# A nanobody against an ArsC family transcriptional regulator

The target is an ArsC family transcriptional regulator from Verrucomicrobiota: MIFYGYNKCSTCRDASKWLLFQGITVVSKEIRETPPSREELQFALEQTGDVRKILNSSGVEYRAMGLKDRLASLTTDEIFTLIQENGNLCKRPFLIDQVNGVALAGFKADKWAKALSC

The starting nanobody, numbered sequentially along its chain, is: QVQLQESGGGLVQAGGSLRLSCAASGTTISRYNLGWYRQAPGKERELVAGILSDGDTFYADSVKSRFTISRDNAKNTVYLQMNSLKPEDTAVYYCAARDPRDYLFQYWGQGTQVTVSS

In silico complex, binder last:
């Protein structure tokens, strides 16, 4: 199970404390330096059905690139390339476990509890 | 050994405040991760606030900024201050303690009813 975030993100810190409270062990990666792989992003897209659910649409980079108006004209591959070039475009924290079918973007305690059988 | 007893529940109007207490006996709480769960009728139990043994806190999104968890190790007690209460906060509230050295063991209180009228 891999957790993508960074320590100055308050929501990421909340999720990390929640995982510790639940006794859930994760491998942590810094999302801006090591964005999710294309395989992981593809898996998350398959689980969510909508690439917008994995994009940080409230972020500065999303707005600066005008992605709201451009998204319909981009392929999935182009969107994944943008995320890998700038991890701030990925919604955080991003939790993935392909073996157990887990893909979660953004921390919601009730959704995470259901997905992780807590 | 470890016993948890909640108190401070009751009926309150929307916008009001309540302070829940959870008194522990049979051990000192300083080494435990402590949490407050709630369960509304027909819903699953959810973790709404936690305080780790090192003092770090986390909150469910639905209660963030309105609820505050705290602990008093000298009184062997954990608290939940609930402000700006909404009818959606109506539930039985349970105190829980988890040993961070052995996550197989979790202790529960018997619960206290909180009812928020509109």
């Amino acid at each position: 199970m891999i957790f993508y975030g960074y320590n100055k993100c308050s929501t990421c810190r909340d999720a990390s404390k929640w995982l510790l409270f639940q006794g859930i062990t994760v491998v942590s990666k810094e999302i801006r330096e090591t964005p999710p792989s294309r395989e992981e992003l593809q898996f998350a897209l398959e689980q969510t059905g909508d690439v917008r659910k994995i994009l940080n649409s409230s972020g500065v980079e999303y707005r600066a690139m005008g992605l709201k108006d451009r998204l319909a004209s981009l392929t999935t591959d182009e969107i994944f390339t943008l995320i890998q070039e700038n991890g701030n475009l990925c919604k955080r924290p991003f939790l993935i476990d392909q073996v157990n079918g887990v893909a979660l973007a953004g921390f919601k305690a009730d959704k995470w509890a259901k997905a992780l059988s807590c | 050994q470890v016993q948890l007893q909640e108190s401070g529940g009751g009926l309150v109007q929307a916008g009001g405040s309540l302070r829940l207490s959870c008194a522990a006996s049979g051990t000192t709480i300083s080494r435990y991760n402590l949490g407050w769960y709630r369960q509304a009728p027909g819903k699953e139990r959810e973790l709404v606030a936690g305080i780790l043994s090192d003092g770090d806190t986390f909150y469910a999104d639905s209660v963030k900024s309105r609820f505050t968890i705290s602990r008093d190790n000298a009184k062997n007690t954990v608290y939940l201050q609930m402000n700006s209460l909404k009818p959606e906060d109506t539930a039985v509230y349970y105190c829980a303690a988890r040993d961070p050295r052995d996550y197989l063991f979790q202790y529960w209180g018997q619960g206290t009813q909180v009812t928020v009228s509109s």

All structures and changes in binding described here are computed predictions, not measurements.

## CDR2, CDR3 and the target helix

The first step combines L52T, F58L and R98K, and the bottom line is unchanged predicted binding. The binder's Leu52 lies against target Lys17, Leu20 and Phe21, whereas the smaller Thr52 has no lasting contact. Leu58 keeps Phe58's contacts with target Trp18 and Phe21 but not Lys17, and Lys98 replaces Arg98's hydrogen bonds to the target backbone with one to Gln22.

The nanobody shifts, gaining hydrogen bonds from its Asn33 to the target backbone but losing the salt bridge from its Lys64 to target Asp14. Gains and losses may cancel. The starting design remains the current lead.

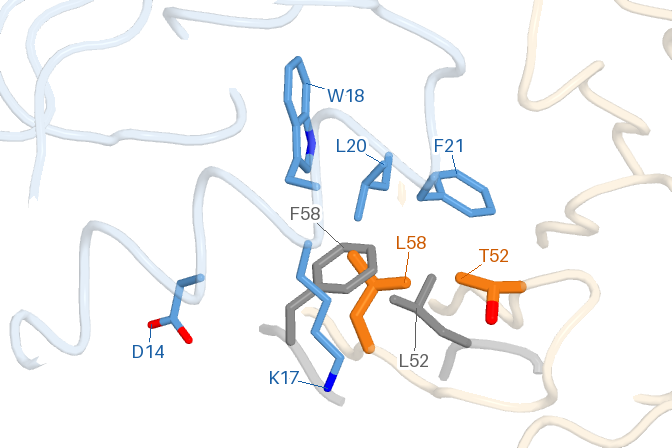
F58L and L52T near target Lys17, Trp18, Leu20 and Phe21, with old side chains gray, new ones orange and target residues blue. Only one of the repeated predictions is pictured each time, with dashes for its possible hydrogen bonds; the text counts only contacts that most of the models share.

After F58H, modelled binding is worse than that of the current lead. The binder's Phe58 rests on target Lys17, Trp18 and Phe21, but the histidine variant cannot be placed reliably. A more polar ring probably suits this largely hydrophobic patch less well, and Phe58 stays.

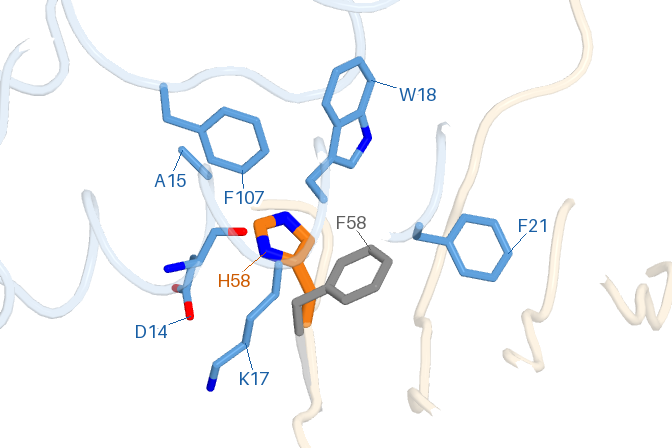
F58H, overlaid on the earlier pose, near target Lys17, Trp18 and Phe21.

The T57A variant is predicted to bind more tightly and becomes the current lead. Threonine and alanine both hydrogen-bond to target Lys17 through their backbone. The threonine hydroxyl thus appears dispensable, although the contacts do not explain the gain.

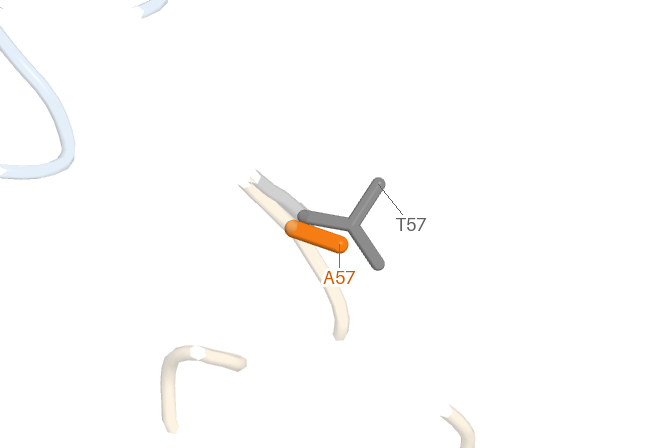
T57A, with no target residue close enough to draw.

For R98W, the verdict is much poorer predicted binding. The binder's Arg98 hydrogen-bonds to the backbone of target Phe21, while the variant has no dependable pose. A rigid indole probably cannot match the reach of a flexible, positively charged side chain, so arginine is retained.

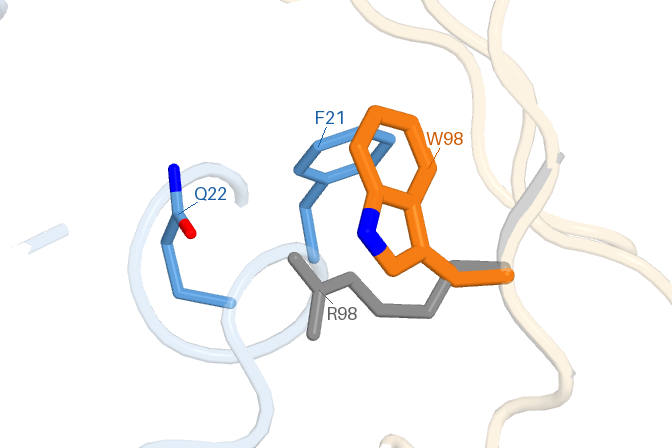
R98W, overlaid on the earlier pose, beside target Phe21 and Gln22.

With L52F, D56H, F58W and Y59V together, computed binding falls far below that of the current lead. Before the change, binder residues 52, 56 and 58 all meet target Lys17, and Tyr59 grazes target Phe107. Afterwards, the binding mode is uncertain. Larger rings may crowd the helix, but no single substitution can be blamed, and none is kept.

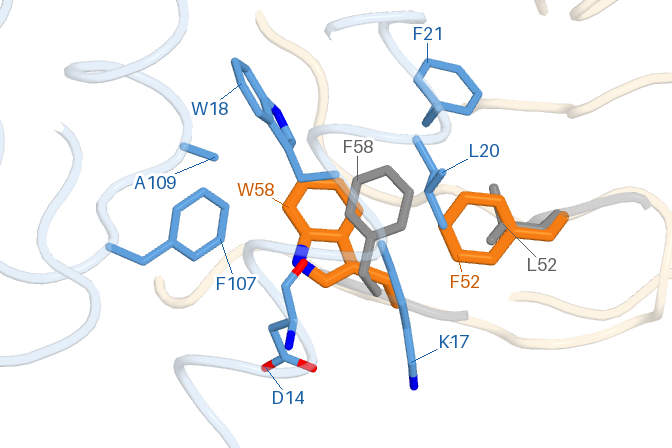
F58W and L52F, overlaid on the earlier pose, near target Lys17, Trp18, Leu20 and Phe21.

The Q106L variant is expected to hold the target more tightly and takes over as the current lead. Neither glutamine nor leucine at this CDR3 position touches the target consistently, so any benefit is presumably indirect.

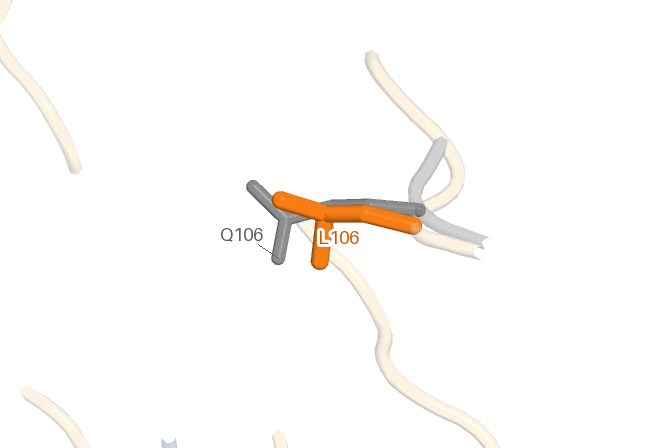
Q106L, with no target residue within drawing range.

The next step joins A57Q, F58W and R98W, and predicted binding is much poorer. These positions supply the backbone bond to target Lys17, the packing on target Trp18 and Phe21, and the bond to Phe21's backbone. The variant has no credible pose and is dropped. R98W is damaging alone, so little can be inferred about its companions.

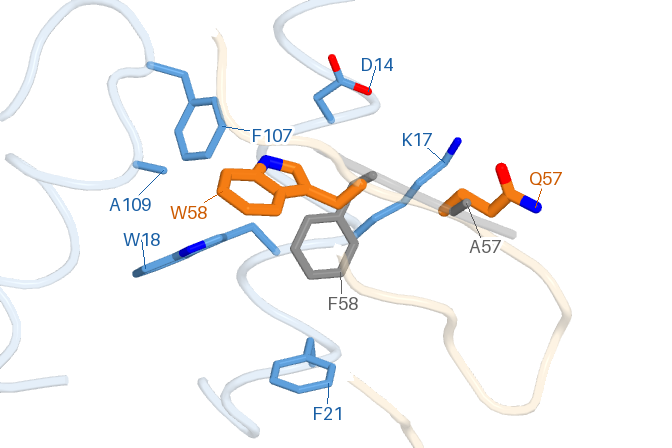
F58W and A57Q, overlaid on the earlier pose, near target Lys17, Trp18 and Phe21.

Modelled binding after L52E is far worse than that of the current lead. The binder's Leu52 covers target Lys17, Leu20 and Phe21, and with glutamate no reliable complex emerges. Since threonine is tolerated here in the first step's combination, the likely problem is a charge beside nonpolar Leu20 and Phe21, even with Lys17 nearby. Leucine stays.

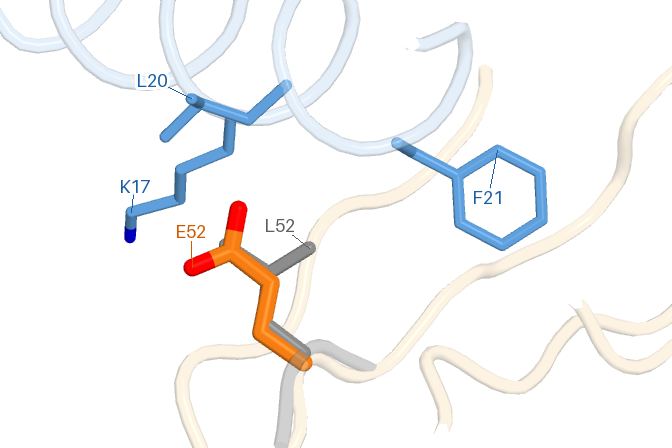
L52E, overlaid on the earlier pose, beside target Lys17, Leu20 and Phe21.

## CDR1 and the neighboring loops

The N33V variant is predicted to bind far less tightly than the current lead and is set aside. The binder's Asn33 touches target Phe21, and valine touches Leu20 as well. The binder also gains a salt bridge from Asp56 to target Lys17, a bond from Tyr37 to the Phe21 backbone and packing of Phe58 on target Phe107, while its Leu52 loses target Leu20. These contacts do not explain so large a decline, a reminder that added contacts need not mean a better fit.

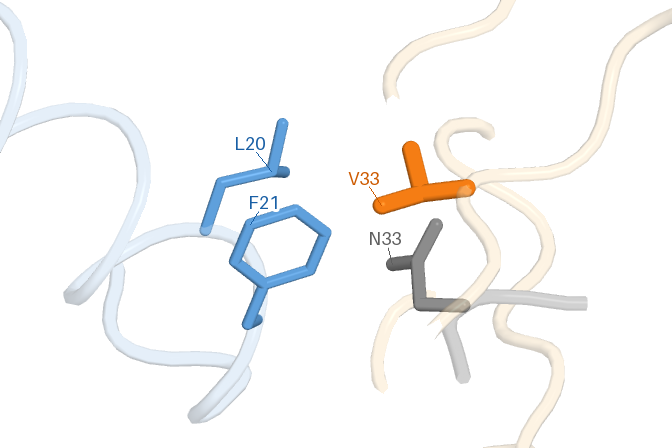
N33V beside target Leu20 and Phe21.

For L34V, D56W, R98H and Y103I together, the bottom line is much weaker computed binding. In the current lead, Leu34 brushes target Phe21, Asp56 meets target Lys17, Arg98 bonds to the Phe21 backbone and Tyr103 rests on target Gly23. The variant cannot be positioned with confidence and is discarded. Histidine may be too short to stand in for Arg98, though this step cannot isolate that effect.

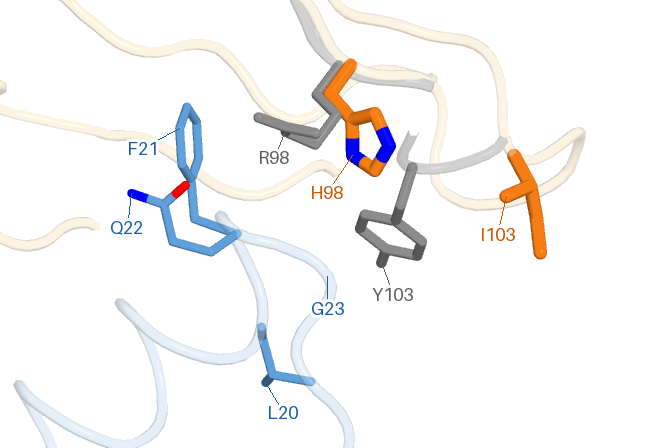
Y103I and R98H, overlaid on the earlier pose, near target Leu20, Phe21, Gln22 and Gly23.

After L104S, predicted binding is better, and the variant becomes the current lead. Neither residue at this CDR3 position makes a stable target contact. Elsewhere, however, the binder's Leu47 now reaches target Trp18, its Tyr59 backbone hydrogen-bonds to target Asp14, and its Lys64 packs against Asp14. The smaller, polar serine may let the nanobody settle differently.

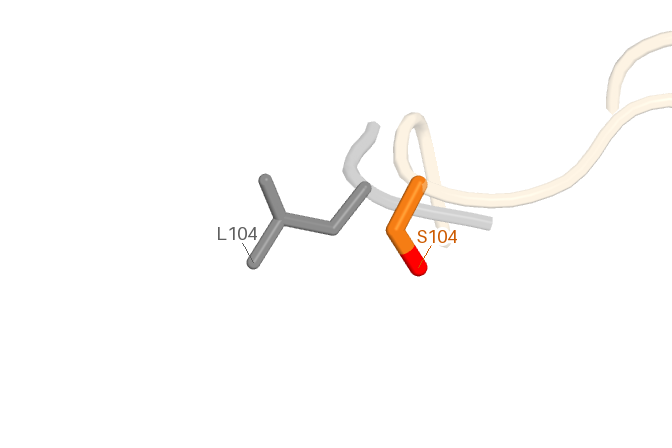
L104S, with no target residue near enough to show.

The variant carrying T28S, R31L and D54N is also modelled as binding more tightly, and all three substitutions are carried forward. None of these positions engages the target steadily, before or after. The binder's Leu47 even loses its packing on target Trp18, as does Arg98 on target Phe21. The contacts leave the improvement unexplained.

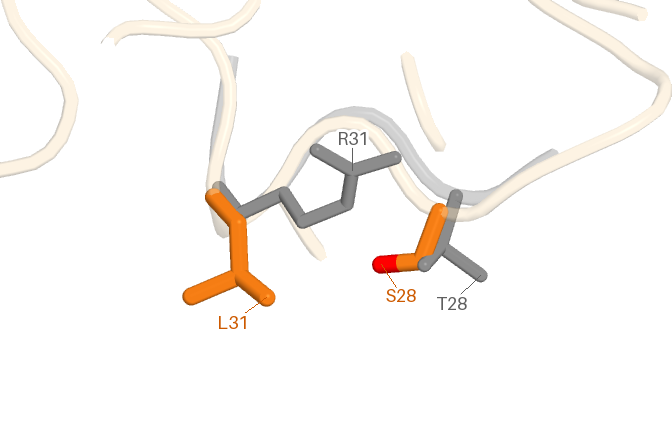
T28S and R31L, with no target residue close enough to draw.

## The surface around target Phe21

Combining L34F, A57L, F58Y and Y103L gives improved predicted binding and a new current lead. The binder's residue 34 still only skims target Phe21, and Leu57 preserves the backbone bond to target Lys17. Tyr58 keeps Phe58's packing on target Asp14, Trp18 and Phe21, but leaves Lys17. Tyr103, which by now bonds to the target Leu20 backbone and spans Phe21 to Gly23, gives way to a leucine that touches only Gly23.

Meanwhile, the binder's Arg98 gains a bond to the target Gln22 backbone and packs on Gly23, and its Tyr37 trades packing on Phe21 for a bond to that residue's backbone. Binder Asp56 loses its contact with target Lys17, and Tyr59 its bond to target Asp14. Better pairing with the backbone at the helix end may outweigh the losses, but the credit belongs to the set.

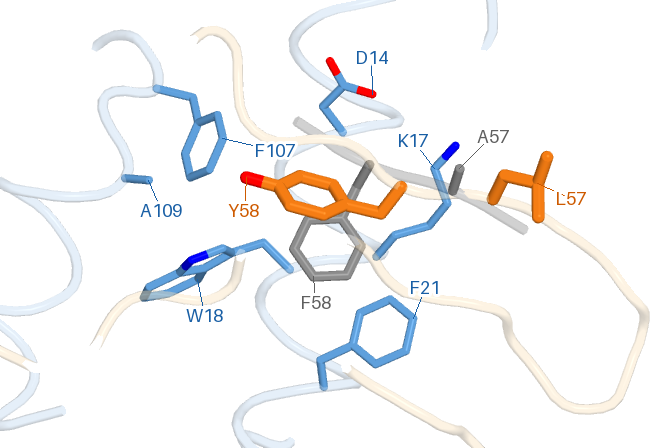
F58Y and A57L near target Asp14, Lys17, Trp18 and Phe21.

With G50Y, L52V, Y58F and R98E, expected binding is far below that of the current lead, and no trustworthy pose remains. The binder's Gly50 lies at the edge of target Phe21, and Leu52 and Tyr58 pack on that ring. Tyrosine at 50 may not fit, and Glu98 cannot donate Arg98's hydrogen bonds to the target backbone. Phe58 serves in earlier leads, making it an unlikely cause. The set is not kept.

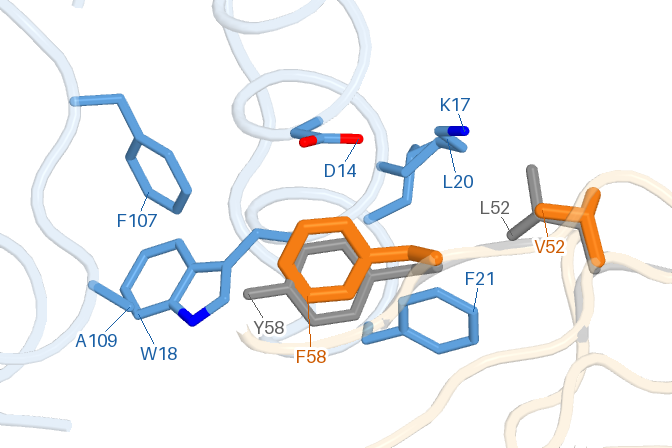
Y58F and L52V, overlaid on the earlier pose, near target Lys17, Trp18, Leu20 and Phe21.

The F34Y, G50S and Y58W variant is predicted to bind far less tightly and is not adopted. Binder residues 34 and 50 make only glancing contact with target Phe21 beforehand, while Tyr58 lies on target Asp14, Trp18 and Phe21. The variant's placement is unresolved. Added bulk at 50 or 58 could be responsible, but these effects are not separated.

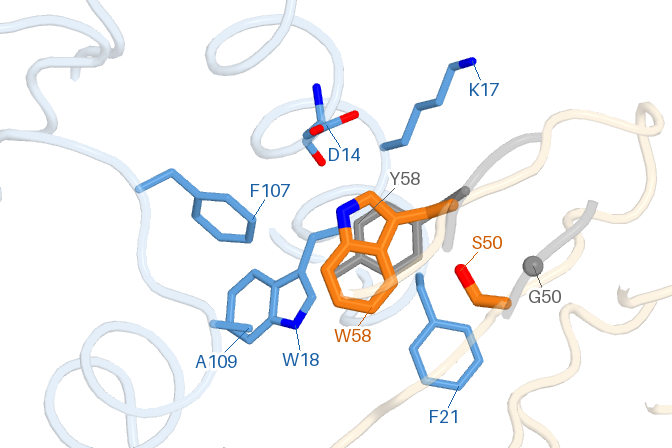
Y58W and G50S near target Asp14, Trp18 and Phe21.

For G50Y, I51P, L57N and Y58H, the verdict is much poorer modelled binding, with no reliable pose. The binder's Gly50 and Ile51 border target Phe21, Leu57 bonds to target Lys17, and Tyr58 covers the adjacent aromatic patch. Proline may distort the CDR2 strand, and histidine at 58 is already unfavorable as a lone replacement for phenylalanine. The current lead stands.

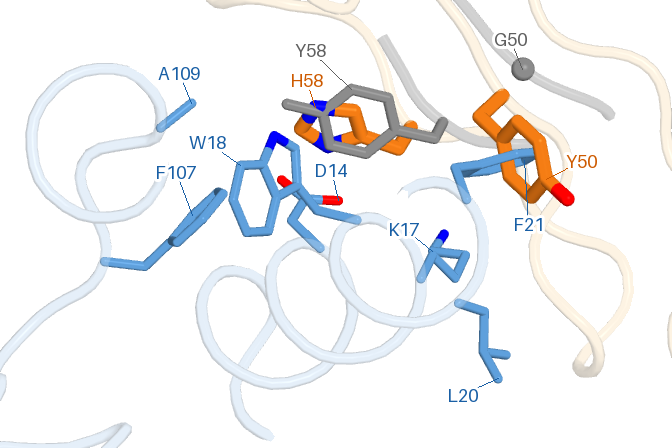
Y58H and G50Y, overlaid on the earlier pose, near target Asp14, Trp18 and Phe21.

## What the target asks of a binder

The best design carries T28S, R31L, L34F, D54N, T57L, F58Y, Y103L, L104S and Q106L. It has a confidently modelled interface and is predicted to bind far better than the starting nanobody.

Its sequence is: QVQLQESGGGLVQAGGSLRLSCAASGTSISLYNFGWYRQAPGKERELVAGILSNGDLYYADSVKSRFTISRDNAKNTVYLQMNSLKPEDTAVYYCAARDPRDLSFLYWGQGTQVTVSS

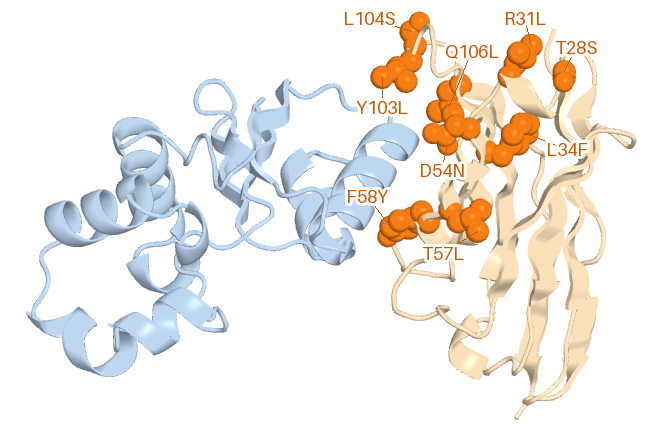
The final complex, with the target pale blue, the binder pale orange and side chains that differ from the start as orange spheres.

The predictions favor a binder that surrounds target Phe21, here with Asn33, Leu47, Leu52 and Tyr58. Position 52 suits leucine, and position 58 suits phenylalanine or tyrosine, which also covers target Trp18. At the helix end, they favor hydrogen-bond donors for the target backbone, notably long, positively charged Arg98, accompanied by Tyr37. Binder Leu103 rests on target Gly23, and Lys64 pairs with target Asp14. Position 57 bonds to target Lys17 through its backbone and accepts varied side chains. Positions without direct contact, such as 104 and 106, can matter too.

The predictions argue against valine at 33, glutamate at 52, histidine at 58 and tryptophan at 98, each unfavorable alone. Tryptophan at 58 and replacements for Gly50 also warrant caution, although they appear only in combinations.